Reading a nanobody interface with a DUF4318 domain

The target is a DUF4318 domain-containing protein from unclassified Bacillota, and the sequence may cover just one domain. The site combines a β-strand with nearby helices and loops, offering backbone, hydrophobic patches and acidic side chains. Nothing here is tested in the lab: all structures and effects on binding are model predictions.

Target sequence: MLKEFKELFSKLTTGVITIELDERYDDKTDLTNAVALYLTEEGSQCEVIDKDTIVVDGFHYTVNEKIIYSRIPFQQVVLRKIKE

Starting nanobody: QVQLVESGGGVVQPGRSLRLSCAASGSAGIIISMGWYRQAPGKQRELVASILIRSGGTNYADSVKGRFTISRDNSKNTMYLQMNSLKPEDTAVYYCYAGVMDILGPNSIKLRRYWGQGTQVTVSS

Structure prediction before any mutation:
């Protein structure tokens, strides 16, 4: 059982995680700031580099929005680890 | 659902202390983090302190390090913020929050927050 959010990141095999927040953000900068804040609340060390890039626990990720079109559309955030 | 009830705010002189309490009820067993935000008039809401439920790990905003202490009483499912050496710039509405993570799939999660009603802290002569 996961104890904290950062344990999930350590188990990622693909370097990609999809995150839903409980609020939708129309502005990309607001979305990226919100992701970093939620992850900080859940125990990660986060830094926002720009609207498209964050650092989470020492690793760089791209931040991408995906809108899921269903009966009620909802927003997903896709974090993809940047290989060095 | 999680309900959060805050208490302990008030008006105090600079240099004094206050202790905020946040009691969690409902589905409290799914909470992975708790903490405090504050919002002063005309400013953005800022994270003050957080605590991870299982590890007990804490995080503090730089502006409160050494003055504020977050703690938790597992037997009462209550979180506390001890605020010492209060300054006028600590004046704000303080909000308790609880963080929940839902696993949606192998690489997919949902992050939820539950909020208290807010309690006013005013530090002035």
């Amino acid at each position: 059982m996961l104890k904290e959010f950062k344990e999930l990141f350590s188990k990622l095999t693909t370097g990609v995680i999809t995150i839903e927040l409980d609020e939708r953000y129309d502005d990309k900068t607001d979305l990226t700031n919100a992701v970093a804040l939620y992850l900080t609340e859940e125990g990660s060390q986060c830094e926002v580099i720009d609207k498209d890039t964050i650092v989470v626990d020492g690793f760089h990720y791209t931040v991408n929005e995906k809108i899921i079109y269903s009966r009620i559309p909802f927003q997903q955030v896709v974090l993809r680890k940047i290989k060095e | 659902q999680v309900q959060l009830v805050e208490s302990g705010g008030g008006v105090v002189q600079p240099g004094r202390s206050l202790r905020l309490s946040c009691a969690a009820s409902g589905s409290a067993g799914i909470i992975i983090s708790m903490g405090w935000y504050r919002q002063a008039p005309g400013k953005q809401r800022e994270l003050v302190a957080s605590i991870l439920i299982r590890s007990g790990g804490t995080n503090y905003a730089d502006s409160v390090k050494g003055r504020f202490t977050i703690s938790r009483d597992n037997s009462k499912n209550t979180m506390y913020l001890q605020m010492n050496s209060l300054k006028p710039e600590d004046t704000a509405v303080y909000y308790c929050y609880a963080g929940v993570m839902d696993i949606l799939g192998p690489n997919s999660i949902k992050l939820r927050r539950y909020w208290g009603q807010g309690t006013q802290v005013t530090v002035s002569s």

Numbering runs sequentially along each chain rather than by an antibody scheme. Initially, binder CDR3 pairs backbone to backbone with target T18, E20 and D22. CDR1, CDR2 and the framework meet target E4, E41 and E42. Each mutant carries one binder swap and is compared with the running best, beginning with this design.

Q: Up, down or flat: predicted binding after I109V?

A: Up. This CDR3 residue keeps its backbone hydrogen bonds to target T18 and E20 and its packing against F5, L8 and I19, giving up only I17. Binder L111 now reaches target F5 too. Valine suits a strand as isoleucine does, and its smaller size may let neighbours settle closer. I109V enters the running best.

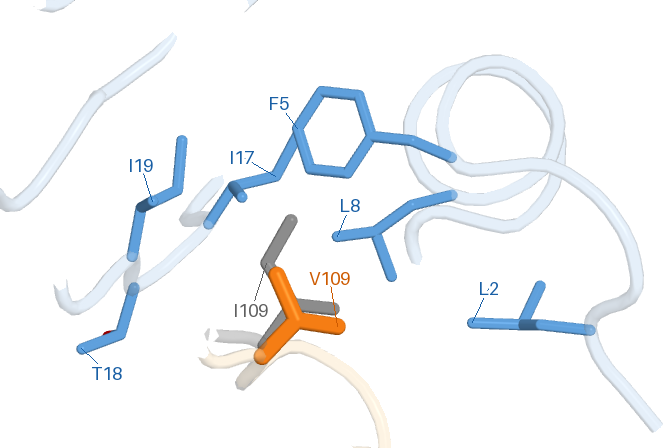
I109V near target F5, L8, I17, T18 and I19, with the old side chain gray, the new one orange and target residues blue. Dashes in these pictures mark polar contacts in a single prediction; some don't hold up in repeat predictions, and the text doesn't count them.

Q: How does D102E affect predicted recognition of the target?

A: Recognition suffers. Neither acid at this CDR3 position touches the target steadily. Elsewhere, binder Y37 and L47 lose their packing on target L37 and E41, respectively. The local contacts do not explain the decline, and D102 stays.

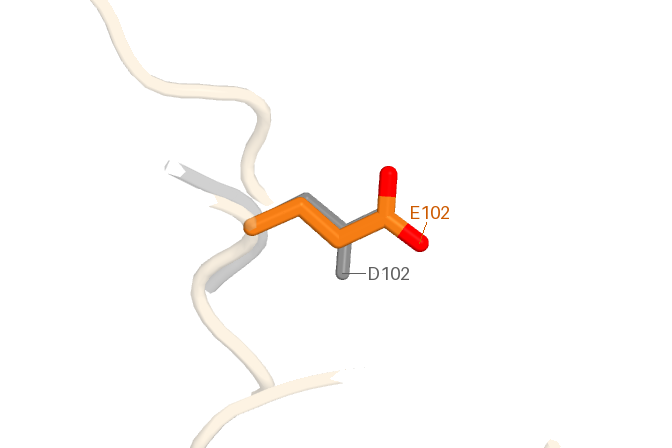
D102E, with no target residue close enough to draw.

Q: Assume G57R is introduced. Is binding predicted to drop?

A: Yes. The CDR2 glycine has no steady contact, whereas arginine brings a positive charge near target K6. Binder R54 and S55 also lose contacts with target E4. Repulsion is a plausible cause, and G57 stays.

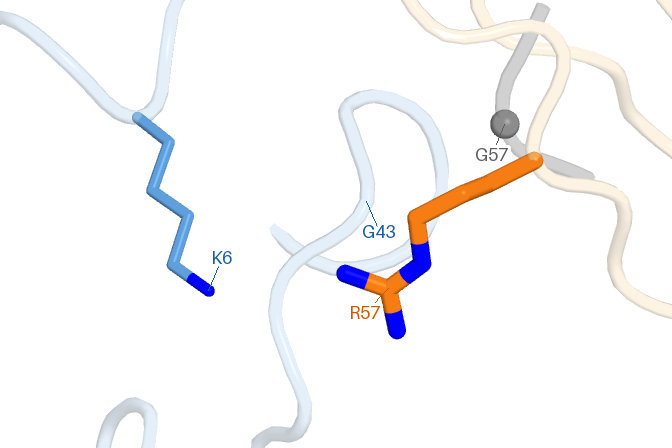
G57R with target K6 and G43.

Q: Could S33P weaken the modelled interaction?

A: Yes, it likely weakens it greatly. The CDR1 serine hydrogen-bonds to target E42, while proline only rests against E41 and E42. Proline has no donor to offer a carboxylate and also constrains the backbone, either of which could matter. S33 stays.

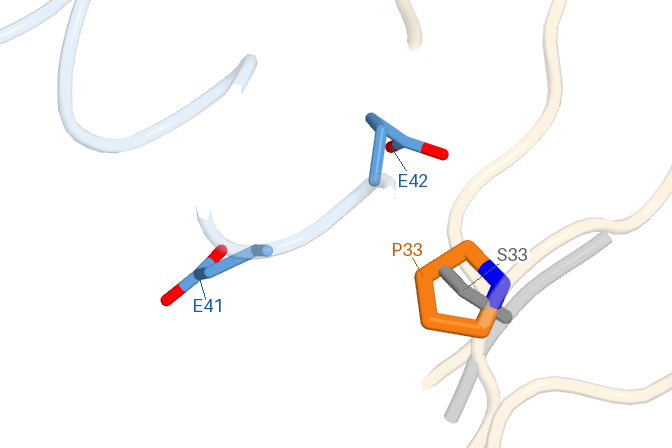
S33P with target E41 and E42.

Q: Does S55N improve or worsen predicted binding?

A: It worsens it. In CDR2, serine hydrogen-bonds to target E4, including through its backbone, but asparagine hardly reaches that residue. Although still polar, the larger side chain seems to fit this turn less well. S55 stays.

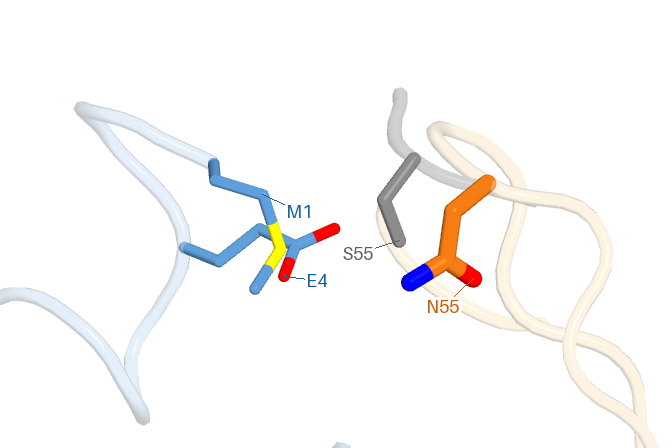
S55N with target M1 and E4.

Q: Does R54K make the computed association less stable?

A: No, it becomes more stable. The CDR2 arginine packs against target K3 and E4 and forms a salt bridge with E7, but sits close to K3's like charge. Lysine keeps just the K3 packing.

The pose also shifts. Binder N107 now makes backbone hydrogen bonds with target G15 and V16, and binder V109 with V16, while binder S55 loses a hydrogen bond to target E4. CDR3 has slid along the strand, and this new pairing may matter more than the lysine's own contact. R54K joins I109V in the running best.

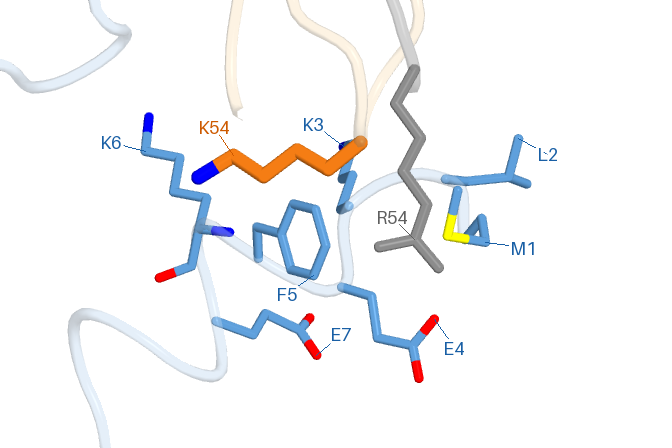
R54K with target residues M1 through E7.

Q: Up, down or flat: predicted binding after G99N?

A: Down, sharply. The CDR3 glycine only grazes target E42, whereas asparagine packs against Y38 and hydrogen-bonds to E41 and E42. However, the pose moves, and binder N107 leaves target G15 and V16 for T18. The added side chain probably wedges the binder out of its better alignment. G99 stays.

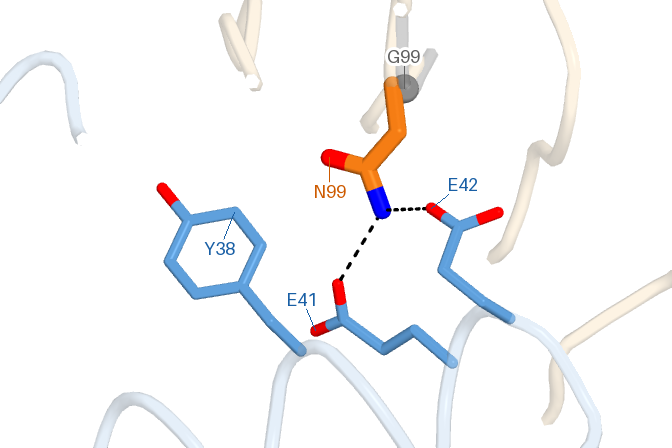
G99N with target Y38, E41 and E42, the old binder laid onto the new pose.

Q: What does N107I do to predicted recognition?

A: Recognition looks essentially the same. Isoleucine preserves this CDR3 position's backbone hydrogen bonds to target G15 and V16 and adds packing on G15. That suggests the main chain does the work here. The running best keeps N107.

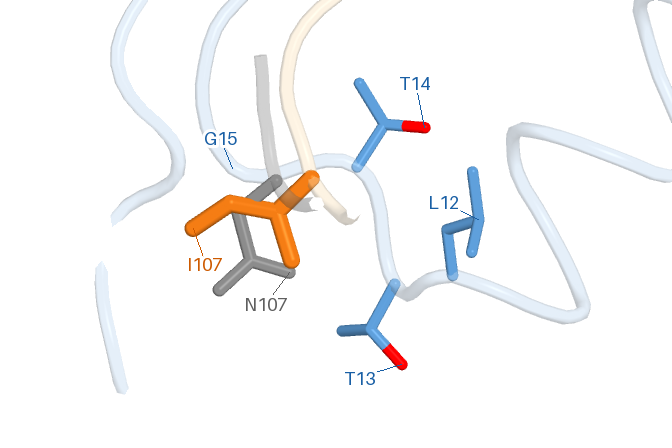
N107I with target L12, T13, T14 and G15.

Q: Assume M101L is introduced. Is binding predicted to drop?

A: No, it stays level. In the current pose, the CDR3 methionine has no steady partner, while leucine packs against target F9. Binder I103 and V109 gain contact with target L12, but binder L111 loses target I17. The hydrophobic gains and losses may offset each other. M101 stays.

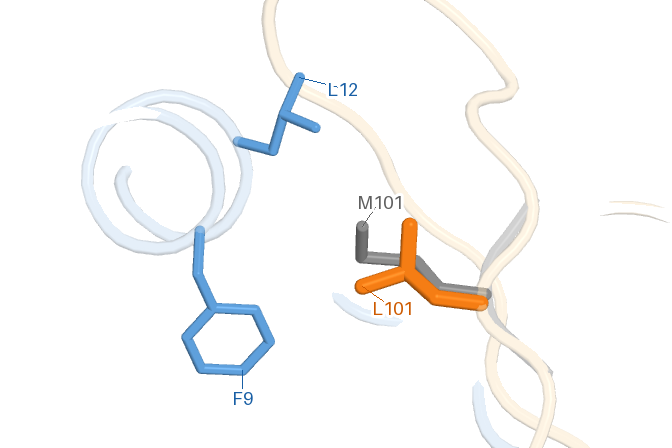
M101L with target F9 and L12.

Q: Could G56L weaken the modelled interaction?

A: Yes, it likely weakens it severely. Neither residue at this CDR2 position contacts the target steadily, yet the pose shifts and CDR3 loses its backbone bonds to target G15 and V16. Glycine may allow a turn shape that leucine cannot easily adopt. G56 stays.

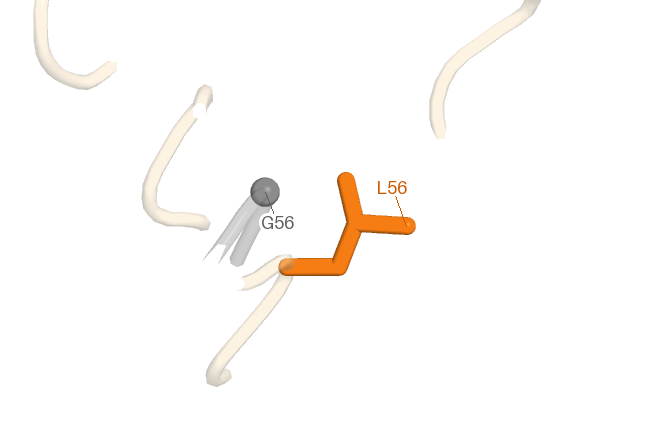
G56L, with no target residue close enough to draw.

Q: Does R112K improve or worsen predicted binding?

A: Neither; it looks neutral. Both CDR3 side chains pack against target E20 and form a salt bridge with it, and the backbone hydrogen bond to target Y38 persists. Either long, positive side chain appears adequate. R112 stays.

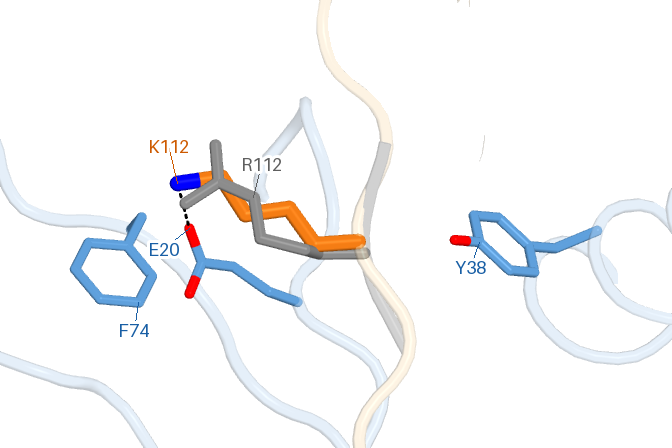
R112K with target E20, Y38 and F74.

Q: Does S55M make the computed association less stable?

A: Yes, much less stable. Since the R54K shift, this serine has no steady target contact. Methionine packs against target E4, but the pose changes and CDR3 gives up its pairing with G15 and V16. Together with S55N, this points to a need for a small residue, even without a direct hydrogen bond. S55 stays.

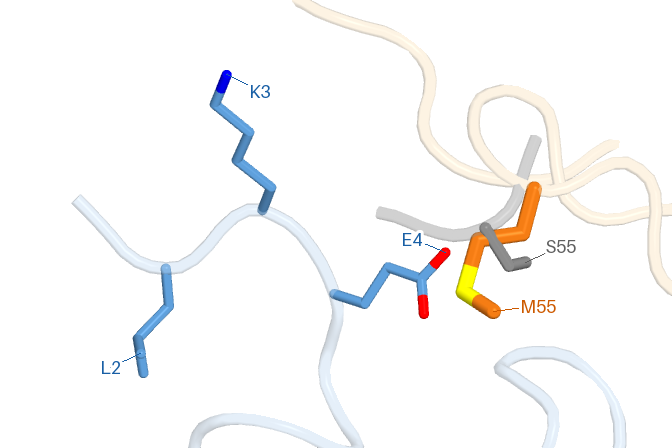
S55M with target L2, K3 and E4.

Q: Up, down or flat: predicted binding after P106L?

A: Flat. The CDR3 proline brushes target L12, and leucine brushes target F5 instead. Neither engages firmly, so there seems little to gain or lose. P106 stays.

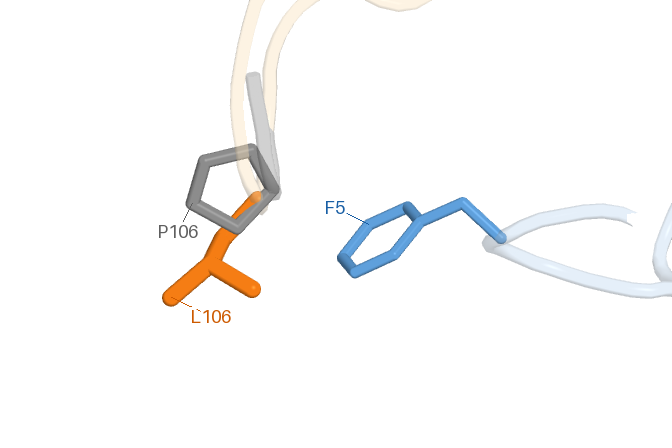
P106L with target F5.

Q: How does N107H affect predicted recognition?

A: It is essentially unchanged. Histidine keeps the backbone bond to target V16 but loses the one to G15, while framework R45 gains a salt bridge with target E23. As with isoleucine, the side chain's identity seems secondary. N107 stays.

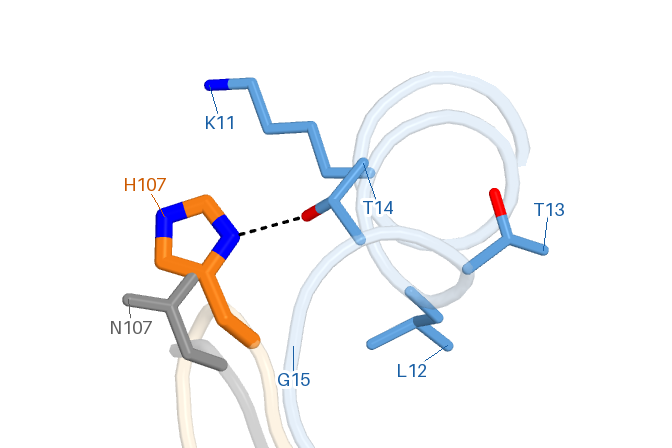
N107H with target residues K11 through G15.

Q: Assume K110Y is introduced. Is binding predicted to drop?

A: No, it is predicted to rise. The CDR3 lysine packs against target T18 and E20 and forms a salt bridge with E20. Tyrosine retains that packing, extends it to Q76, and hydrogen-bonds to both E20 and Q76. A broad ring with a polar tip appears to suit this strand surface, and binder R112 still supplies a charge partner for E20. K110Y joins the running best.

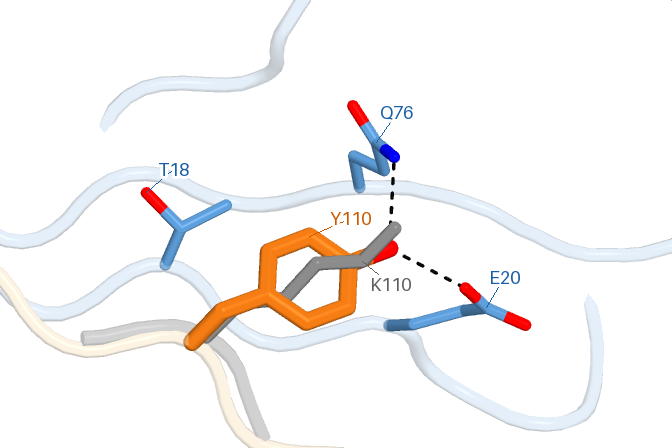
K110Y with target T18, E20 and Q76.

Q: Could S33W weaken the modelled interaction?

A: Yes, it likely weakens it greatly. Tryptophan still hydrogen-bonds to target E42 and also packs against it. But binder L47, L52 and W115 lose their contacts with target E41, E42 and D22, respectively. The bulk probably displaces these neighbours. Taken with S33P, this suggests the position needs both small size and a hydrogen-bond donor. S33 stays.

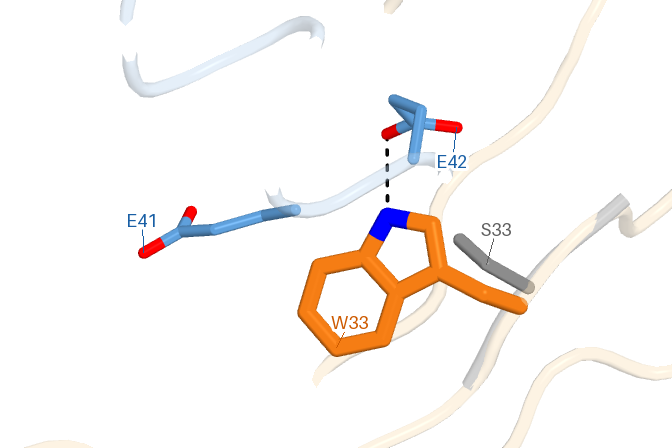
S33W with target E41 and E42.

The best design overall is I109V+R54K+K110Y. It is predicted to bind far better than the start, with a confidently modelled interface.

Final nanobody: QVQLVESGGGVVQPGRSLRLSCAASGSAGIIISMGWYRQAPGKQRELVASILIKSGGTNYADSVKGRFTISRDNSKNTMYLQMNSLKPEDTAVYYCYAGVMDILGPNSVYLRRYWGQGTQVTVSS

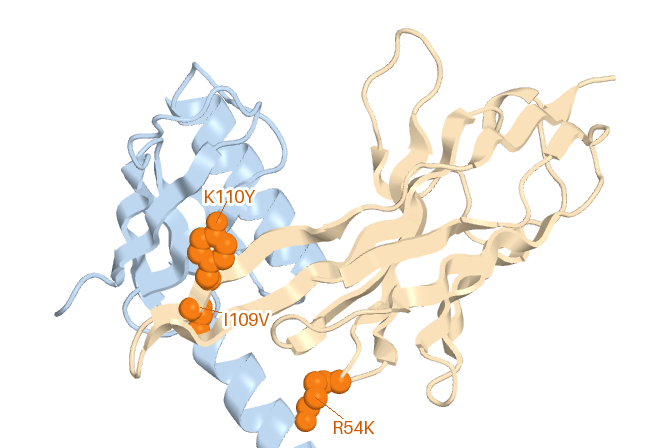
The final complex, with the target pale blue, the binder pale orange and the side chains that differ from the start as orange spheres.

The predictions favor a CDR3 that pairs with the target backbone from G15 to E20, through binder N107, V109 and L111. Hydrophobic V109 and L111 cover target I17, with L111 also reaching I19 and Y38. Position 110 does better with tyrosine, which spans target T18, E20 and Q76, and position 112 accepts either arginine or lysine opposite E20. The swaps tried at 101, 106 and 107 make little difference.

At the acidic helical patch, the predictions favor small, polar S33 against target E42. The final interface also has binder Y37 hydrogen-bonding to target E41 and binder R113 forming salt bridges with both glutamates, though neither position is varied. Near the target's first helix, lysine is preferred to arginine at binder 54.

The predictions argue against proline or bulk at binder 33, larger residues at 55, 56 and 99, arginine at 57 near target K6, and glutamate at 102. Extra local contacts are not expected to help when they cost CDR3 its alignment on the target strand.